Mutating a minibinder against bacterial ClpS

The target was the bacterial ATP-dependent Clp protease adapter protein ClpS: MAAETLTLPKKKTDTRPKDDVKKQPPYHVILLNDDDHTFDYVIHMMQTLFGYPREKGYQIALEVHTKGRAIVLTTTKEHAELKRDQIHAFGPDPLLPRSKGSMSAVIEPAE

The starting design was a 63-residue minibinder: LRYSFYTAIYELMMAGEPEKAERVKKKGYKVYQRYMEKVEKGEMTDEDFDEMQREMEEIVKSQ

The predicted pose of the binder on its target:
């Protein structure tokens, strides 16, 4: 089966600006606060999933804790969906026996 | 979120007290290691977590 190239718009007299259909808005990945995970968990998760240094991971954890949520990444929609899913799969906090699963994240268009 | 071992350290660093943060880190390392051994063995309890946090709070107060 040959890979099929998507057809380009017809070449005739198309004078519309090139940016009118190709650009998706970026999306925020947003981490939501809970009481079943620790600051250390968030710091570790930010490094593991995003490559962030511990100082940035702490700042994110502090914002989640104090404001209830934090934007952890702004990227393409599909990449944001992957990262949300990775957060949802990261698991319970081993320091907290009562922790039963992952933290929650959502994505939102950045406008 | 629940406060944990690194919370006290980074809180002090962000408050402009990196020398106190380093003292807290050094004194608290043994406490942290003891509880991490319990985690690795599957023996950690919610009461153990609360006790670890109390021990860290005492270290911060003593610096």
């Amino acid at each position: 089966m040959a890979a099929e190239t998507l057809t380009l718009p017809k070449k005739k007299t198309d004078t519309r600006p090139k940016d009118d259909v190709k650009k998706q808005p970026p999306y925020h990945v947003i981490l939501l606060n809970d009481d079943d995970h620790t600051f250390d968990y968030v710091i570790h998760m930010m490094q593991t999933l995003f490559g962030y240094p511990r100082e940035k991971g702490y700042q994110i954890a502090l914002e989640v804790h104090t404001k209830g949520r934090a934007i952890v990444l702004t990227t393409t929609k599909e990449h944001a969906e992957l990262k949300r899913d990775q957060i949802h799969a990261f698991g319970p906090d081993p320091l907290l026996p009562r922790s039963k699963g992952s933290m929650s994240a959502v994505i939102e268009p950045a406008e | 979120l629940r406060y944990s071992f690194y919370t006290a350290i980074y809180e002090l660093m962000m408050a402009g007290e990196p020398e106190k943060a380093e003292r807290v880190k050094k004194k608290g390392y043994k406490v942290y290691q003891r509880y991490m051994e319990k985690v690795e063995k599957g023996e950690m309890t919610d009461e153990d977590f609360d006790e670890m946090q109390r021990e860290m709070e005492e270290i911060v107060k003593s610096q």

Let us begin with the site. The binder's Leu1 sat in a pocket lined by the target's His37, Phe39, Val42, Ala61, Val64, His65 and Met103, its backbone hydrogen-bonded to Asn33, Asp34 and His65. The binder's first helix ran past the target's Asp40 toward Ile43 and Tyr58, while its other helices met the target loop from Pro94 to Arg98. Every structure and binding outcome here came from a prediction model, and none was measured.

Trial 1. We start with the binder's Met44→Leu, in a loop where methionine rested on the target's Pro97. Predicted affinity fell. Leucine touched Leu95 instead, as did the binder's Met36, so the shorter, branched side chain may have lacked the reach for Pro97.

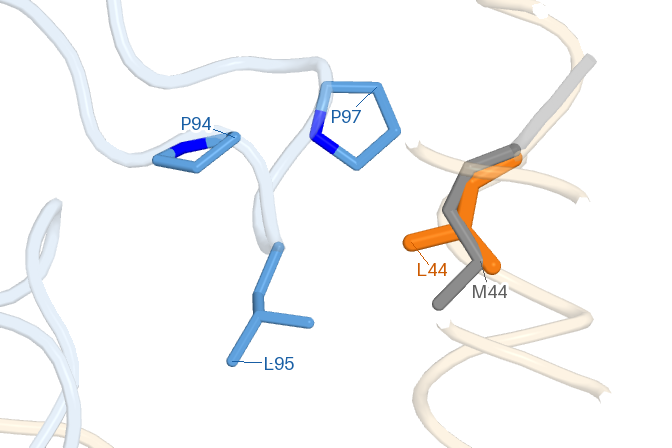
Met44→Leu near the target's Pro94, Leu95 and Pro97, with the old side chain gray, the new one orange and target residues blue. Only one of the repeated predictions is pictured each time, with dashes for its possible hydrogen bonds; a bond that most other predictions lack is treated as absent in the text.

Trial 2. Met44→Phe put a ring at that same contact with the target's Pro97. The predicted loss was large, and the model could not place the binder reliably. Perhaps this spot needed methionine's flexibility. The starting design stayed.

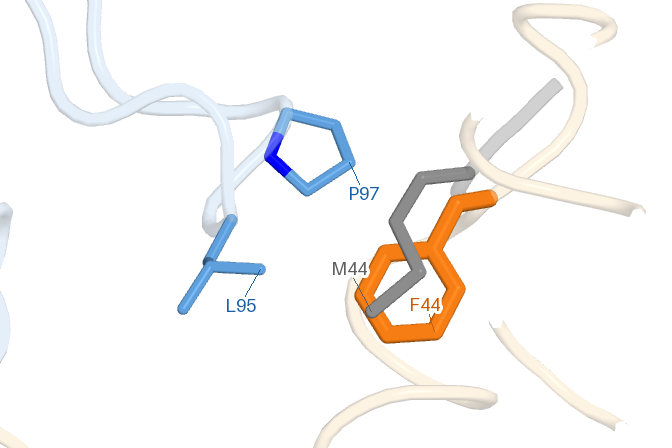
Met44→Phe beside the target's Leu95 and Pro97.

Trial 3. Tyr3→Phe came with Phe49→Leu. Tyr3 had lain against the target's Phe39 and His65, and Phe49, in the third helix, against Thr38, Leu95 and Leu96. The pair was computed to be strongly unfavorable, with no dependable binding geometry. A smaller residue 49 may have underfilled that patch, though either mutation could have contributed.

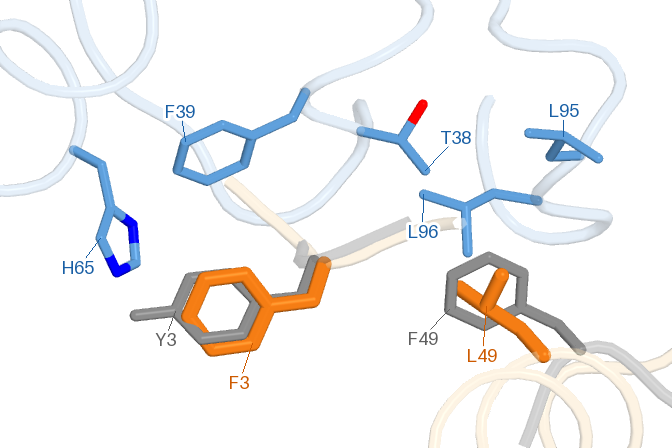
Phe49→Leu and Tyr3→Phe with the target's Thr38, Phe39, His65, Leu95 and Leu96.

Trial 4. Next came Arg2→Gln and Tyr10→His. Arg2 had made backbone hydrogen bonds to the target's His37 and Phe39 and touched Thr38 and Leu96, close to the like-charged Arg98. Tyr10, in the first helix, had contacted Ile43, Arg54, Glu55 and Tyr58. This was a much poorer predicted binder. Its placement was uncertain, and the two effects could not be separated.

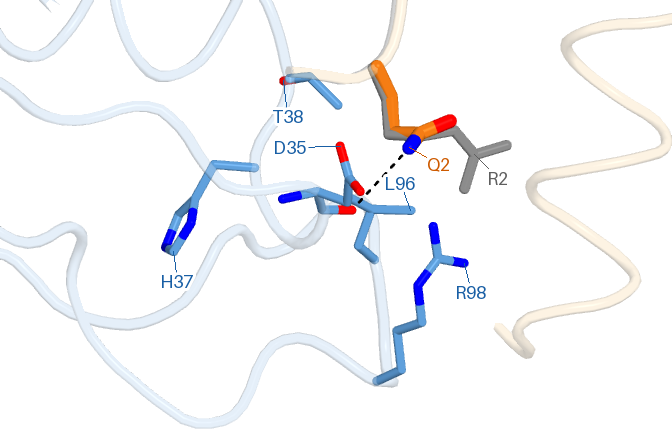
Arg2→Gln among the target's Asp35, His37, Thr38, Leu96 and Arg98.

Trial 5. Leu1→Tyr changed the residue in the pocket, and Tyr10→Ile the ring beside the target's Ile43 and Tyr58. Together they were predicted to be severely damaging, and no trustworthy complex emerged. Tyrosine may have been too bulky for the pocket, but it was not tested alone.

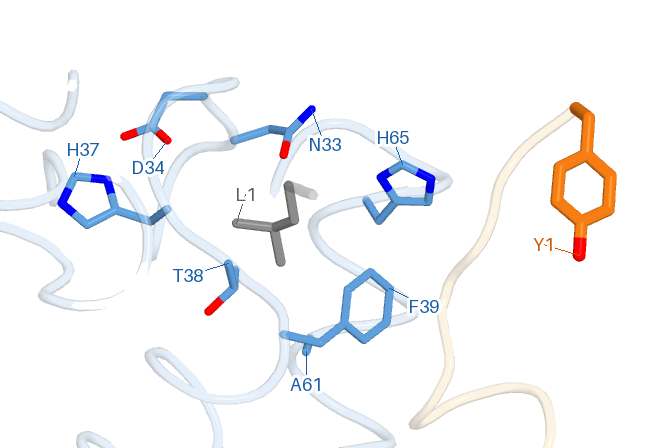
Leu1→Tyr, laid onto the earlier design's pose, with the target's Asn33, Asp34, His37, Phe39 and His65.

Trial 6. Tyr3→Thr removed the ring lying on the target's Phe39 and His65, while Phe49→Tyr added a hydroxyl at the Thr38, Leu95 and Leu96 patch. Predicted affinity fell sharply. Thr3 only grazed Phe39, Tyr49 kept the old partners, and the binder's Asp46 gained a salt bridge to Arg98. Burying a hydroxyl among leucines may have been costly, though its share was not isolated.

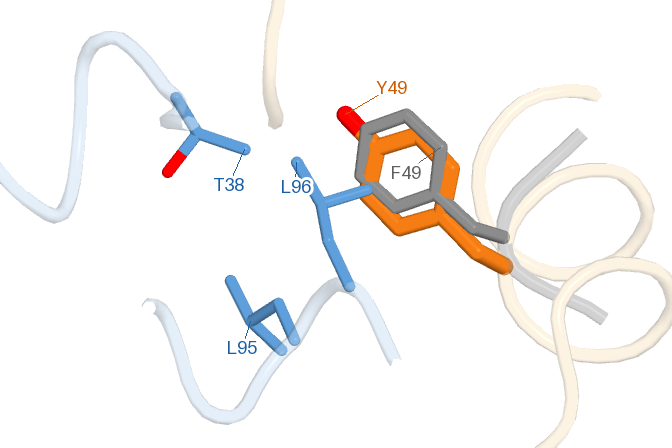
Phe49→Tyr against the target's Thr38, Leu95 and Leu96.

Trial 7. Tyr10→Phe took the hydroxyl off the ring that met the target's Ile43, Arg54, Glu55 and Tyr58. This was a predicted gain, and it became the working design. Phenylalanine kept the same neighbors, which suggested that the ring did the useful packing and the hydroxyl cost more to shield from water than it returned.

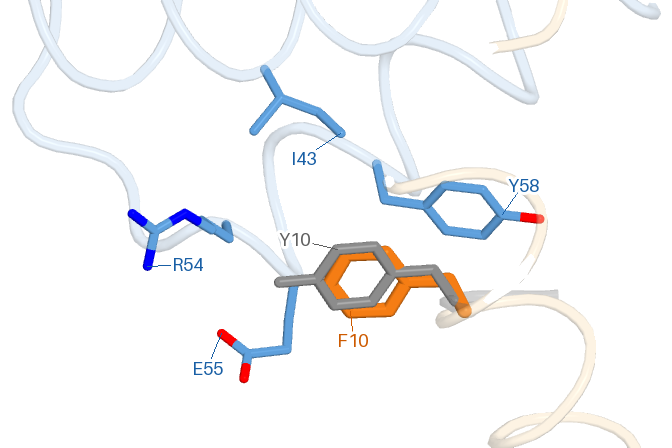
Tyr10→Phe among the target's Ile43, Arg54, Glu55 and Tyr58.

Trial 8. Arg2→Tyr was paired with Met44→Pro, replacing the residues against the target's Thr38 and Leu96 and against Pro97. The result was computed to be highly unfavorable, leaving the binder's position unresolved. Both substitutions introduced rigid rings where flexible chains had been, and either might have fitted badly.

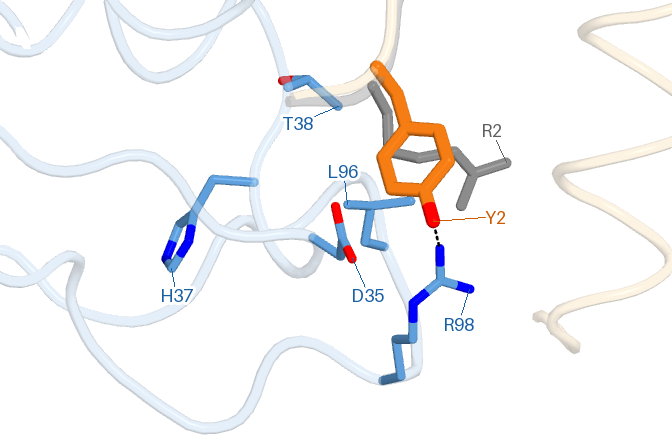
Arg2→Tyr near the target's Asp35, His37, Thr38, Leu96 and Arg98.

Trial 9. Now consider Ser4→Leu. This small loop residue had touched the target's Thr38 and hydrogen-bonded to both the backbone and side chain of Asp40. The predicted loss was large, and no convincing arrangement was found. Leucine has no hydroxyl to offer Asp40, and its bulk probably crowded this close approach.

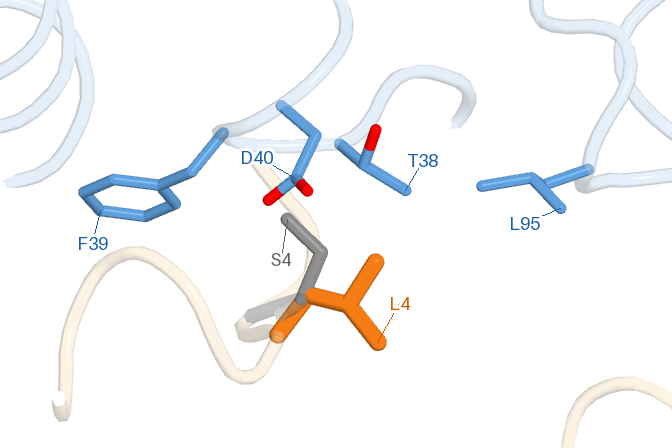
Ser4→Leu with the target's Thr38, Phe39, Asp40 and Leu95.

Trial 10. Tyr3→Phe returned, this time alone, at the contact with the target's Phe39 and His65. It was a poorer predicted binder than the working design. The ring still met both residues, so the contacts did not explain the difference.

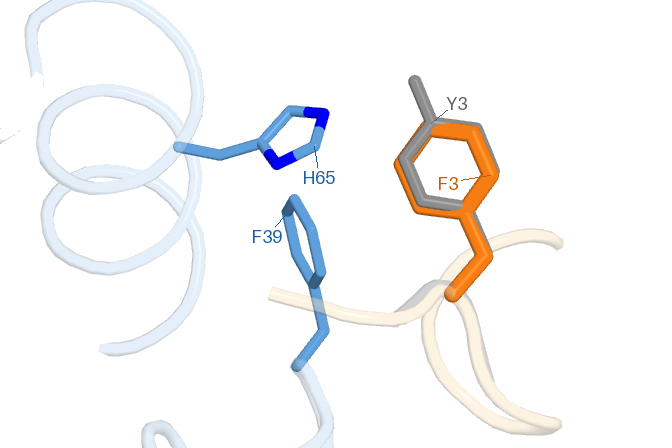
Tyr3→Phe against the target's Phe39 and His65.

Trial 11. Tyr3→Pro, at that same contact, came with Tyr6→Leu. In the working design, Tyr6 touched the target's Asp40 and Arg54, hydrogen-bonding to Arg54 and, through its backbone, to Asp40. Predicted affinity rose, and both mutations were kept. Pro3 only brushed Phe39, and the binder's Phe5 lost a backbone hydrogen bond to Asp40. Leu6 kept its own bond and exchanged Arg54 for Ile43. Nonpolar packing there, or a loop stiffened by proline, may have helped; neither could claim sole credit.

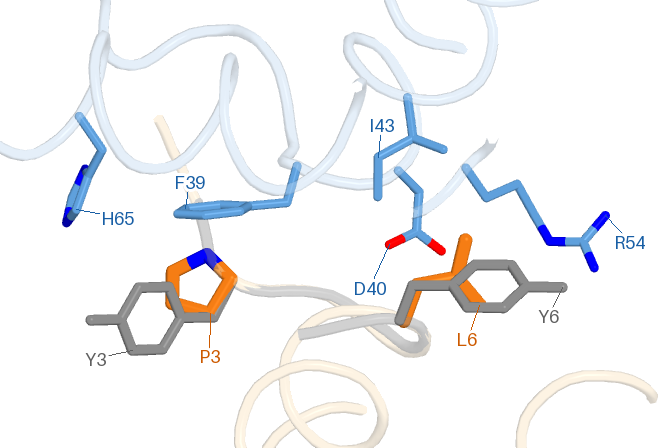
Tyr6→Leu and Tyr3→Pro with the target's Phe39, Asp40, Ile43, Arg54 and His65.

Trial 12. Val39→Ile enlarged a second-helix residue touching the target's Pro94 and Leu95, and Met44→Phe again altered the Pro97 contact. The combination was predicted to be badly damaging and gave no reliable complex. Phe44 had already done likewise alone, so we learned little about Ile39.

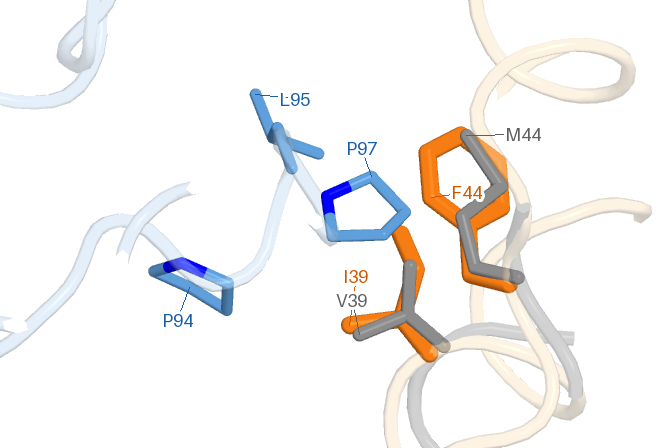
Met44→Phe and Val39→Ile along the target's Pro94, Leu95 and Pro97.

Trial 13. Arg2→Met removed the charge near the target's Arg98, and Phe10→Tyr restored the hydroxyl on the ring beside Ile43 and Tyr58. Predicted affinity dropped steeply. Met2 preserved the backbone bonds and packing, but Tyr10 left Ile43, and the binder's Asp46 lost Pro97 and Arg98. Undoing trial 7 probably accounted for part of the loss.

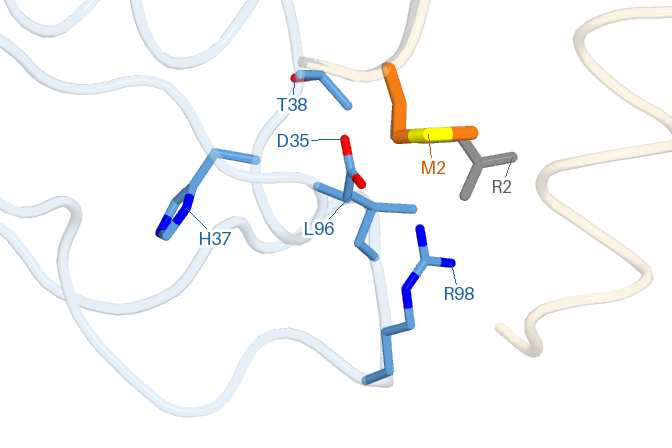
Arg2→Met among the target's Asp35, His37, Thr38, Leu96 and Arg98.

Trial 14. Arg2→Ile, alone, replaced the arginine lying on the target's Thr38 and Leu96. It was computed to be unfavorable. Isoleucine kept those contacts and the backbone bonds and added Asp35, yet the binder's Asp46 again lost Pro97 and Arg98. Arginine apparently offered something, perhaps attraction to nearby aspartates, that outweighed its repulsion from Arg98.

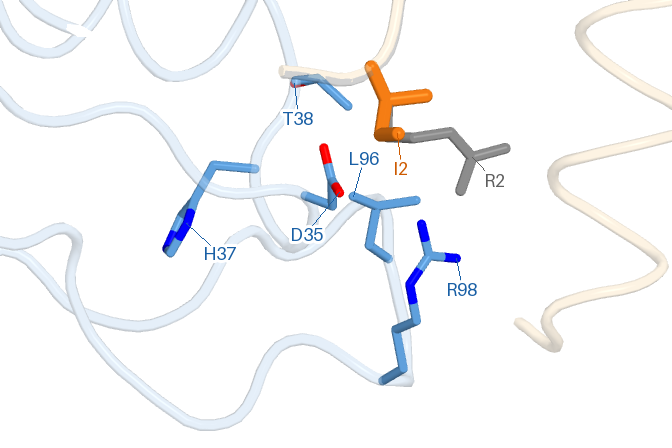
Arg2→Ile with the target's Asp35, His37, Thr38, Leu96 and Arg98.

Trial 15. Arg2→Glu reversed the charge next to the target's Arg98. This was a far poorer predicted binder. It adopted a different pose, with Glu2 forming a salt bridge to Arg54 and a backbone hydrogen bond to Gln47. An acid may have been unwelcome near the target's Asp34 and Asp35.

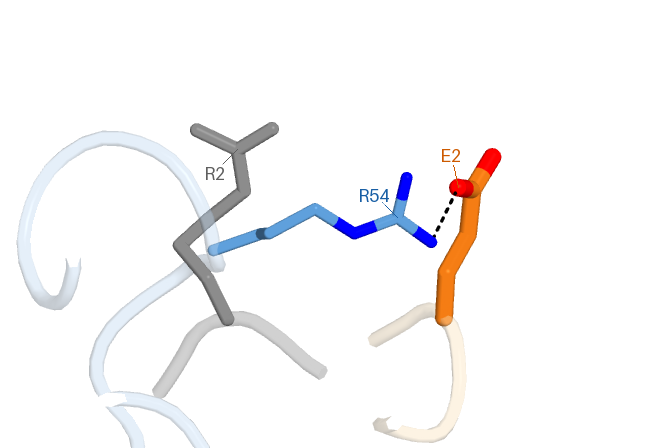
Arg2→Glu and the target's Arg54, with the old binder laid onto the new pose.

Trial 16. Phe5→Pro changed a residue at the start of the first helix that scarcely met the target's Asp40. It was predicted to be advantageous and joined the working design. Pro5 hardly touched Asp40 either, but the binder's Ser4 gained a hydrogen bond to the backbone of Phe39. Proline suits a helix's first turn and may have steadied this segment. The gain came although the binder's Lys25 approached the like-charged Arg54, and its Asp46 lost Pro97 and a hydrogen bond to Arg98.

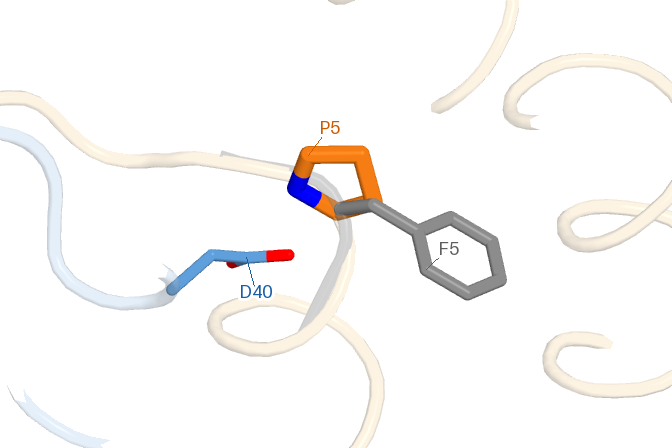
Phe5→Pro beside the target's Asp40.

Trial 17. Met14→Arg and Asp46→Tyr changed two peripheral residues, the first lightly touching the target's Tyr58, the second Leu96, Pro97 and Arg98. The predicted loss was large, with the binding mode left in doubt. Such faint contacts did not explain it, though the added bulk or more positive charge might have mattered.

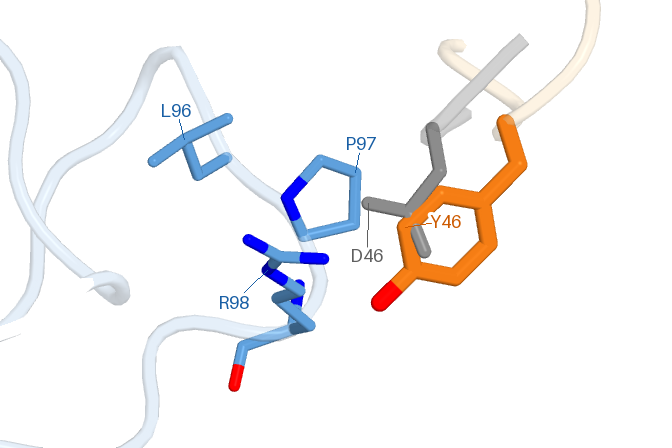
Asp46→Tyr, laid onto the earlier design's pose, with the target's Leu96, Pro97 and Arg98.

Trial 18. Phe10→Ile removed the ring contacting the target's Ile43, Arg54, Glu55 and Tyr58. Predicted affinity fell. Isoleucine reached only Tyr58, and the binder's Arg2 lost Leu96. The binder's Glu11 and Met14 found contacts with Tyr58 and Gln59 respectively, but these apparently could not replace a broad ring.

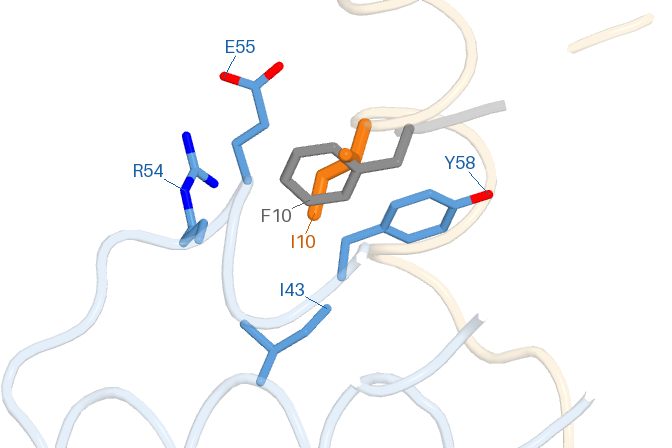
Phe10→Ile among the target's Ile43, Arg54, Glu55 and Tyr58.

The best design was therefore that of trial 16, carrying Tyr3→Pro, Phe5→Pro, Tyr6→Leu and Tyr10→Phe. It was a far better predicted binder than the start, with a confidently modelled interface: LRPSPLTAIFELMMAGEPEKAERVKKKGYKVYQRYMEKVEKGEMTDEDFDEMQREMEEIVKSQ

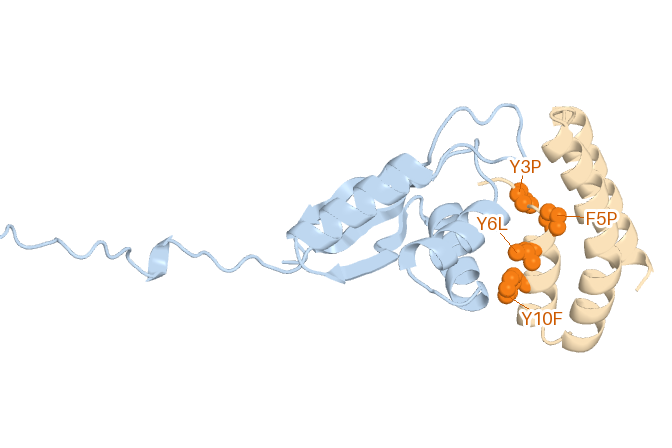
The final complex, with the target pale blue, the binder pale orange and side chains that differ from the start as orange spheres.

So what does ClpS want? The predictions favored a binder anchored by its N-terminus, with Leu1 in the pocket, Arg2 bonding through its backbone to the target's His37 and Phe39, and a small, hydrogen-bonding Ser4 at Asp40. They favored proline at binder position 5 and, as a pair, Pro3 with a nonpolar Leu6 against the target's Ile43. Position 10 did best with an aromatic ring lacking a hydroxyl. Along the target's Pro94 to Pro97, they favored keeping the binder's nonpolar Val39, Phe49 and flexible Met44, although Val39 and Phe49, like Leu1, were never changed alone. They argued against an acid or isoleucine at position 2, bulk at position 4, isoleucine at position 10, and leucine or phenylalanine at position 44.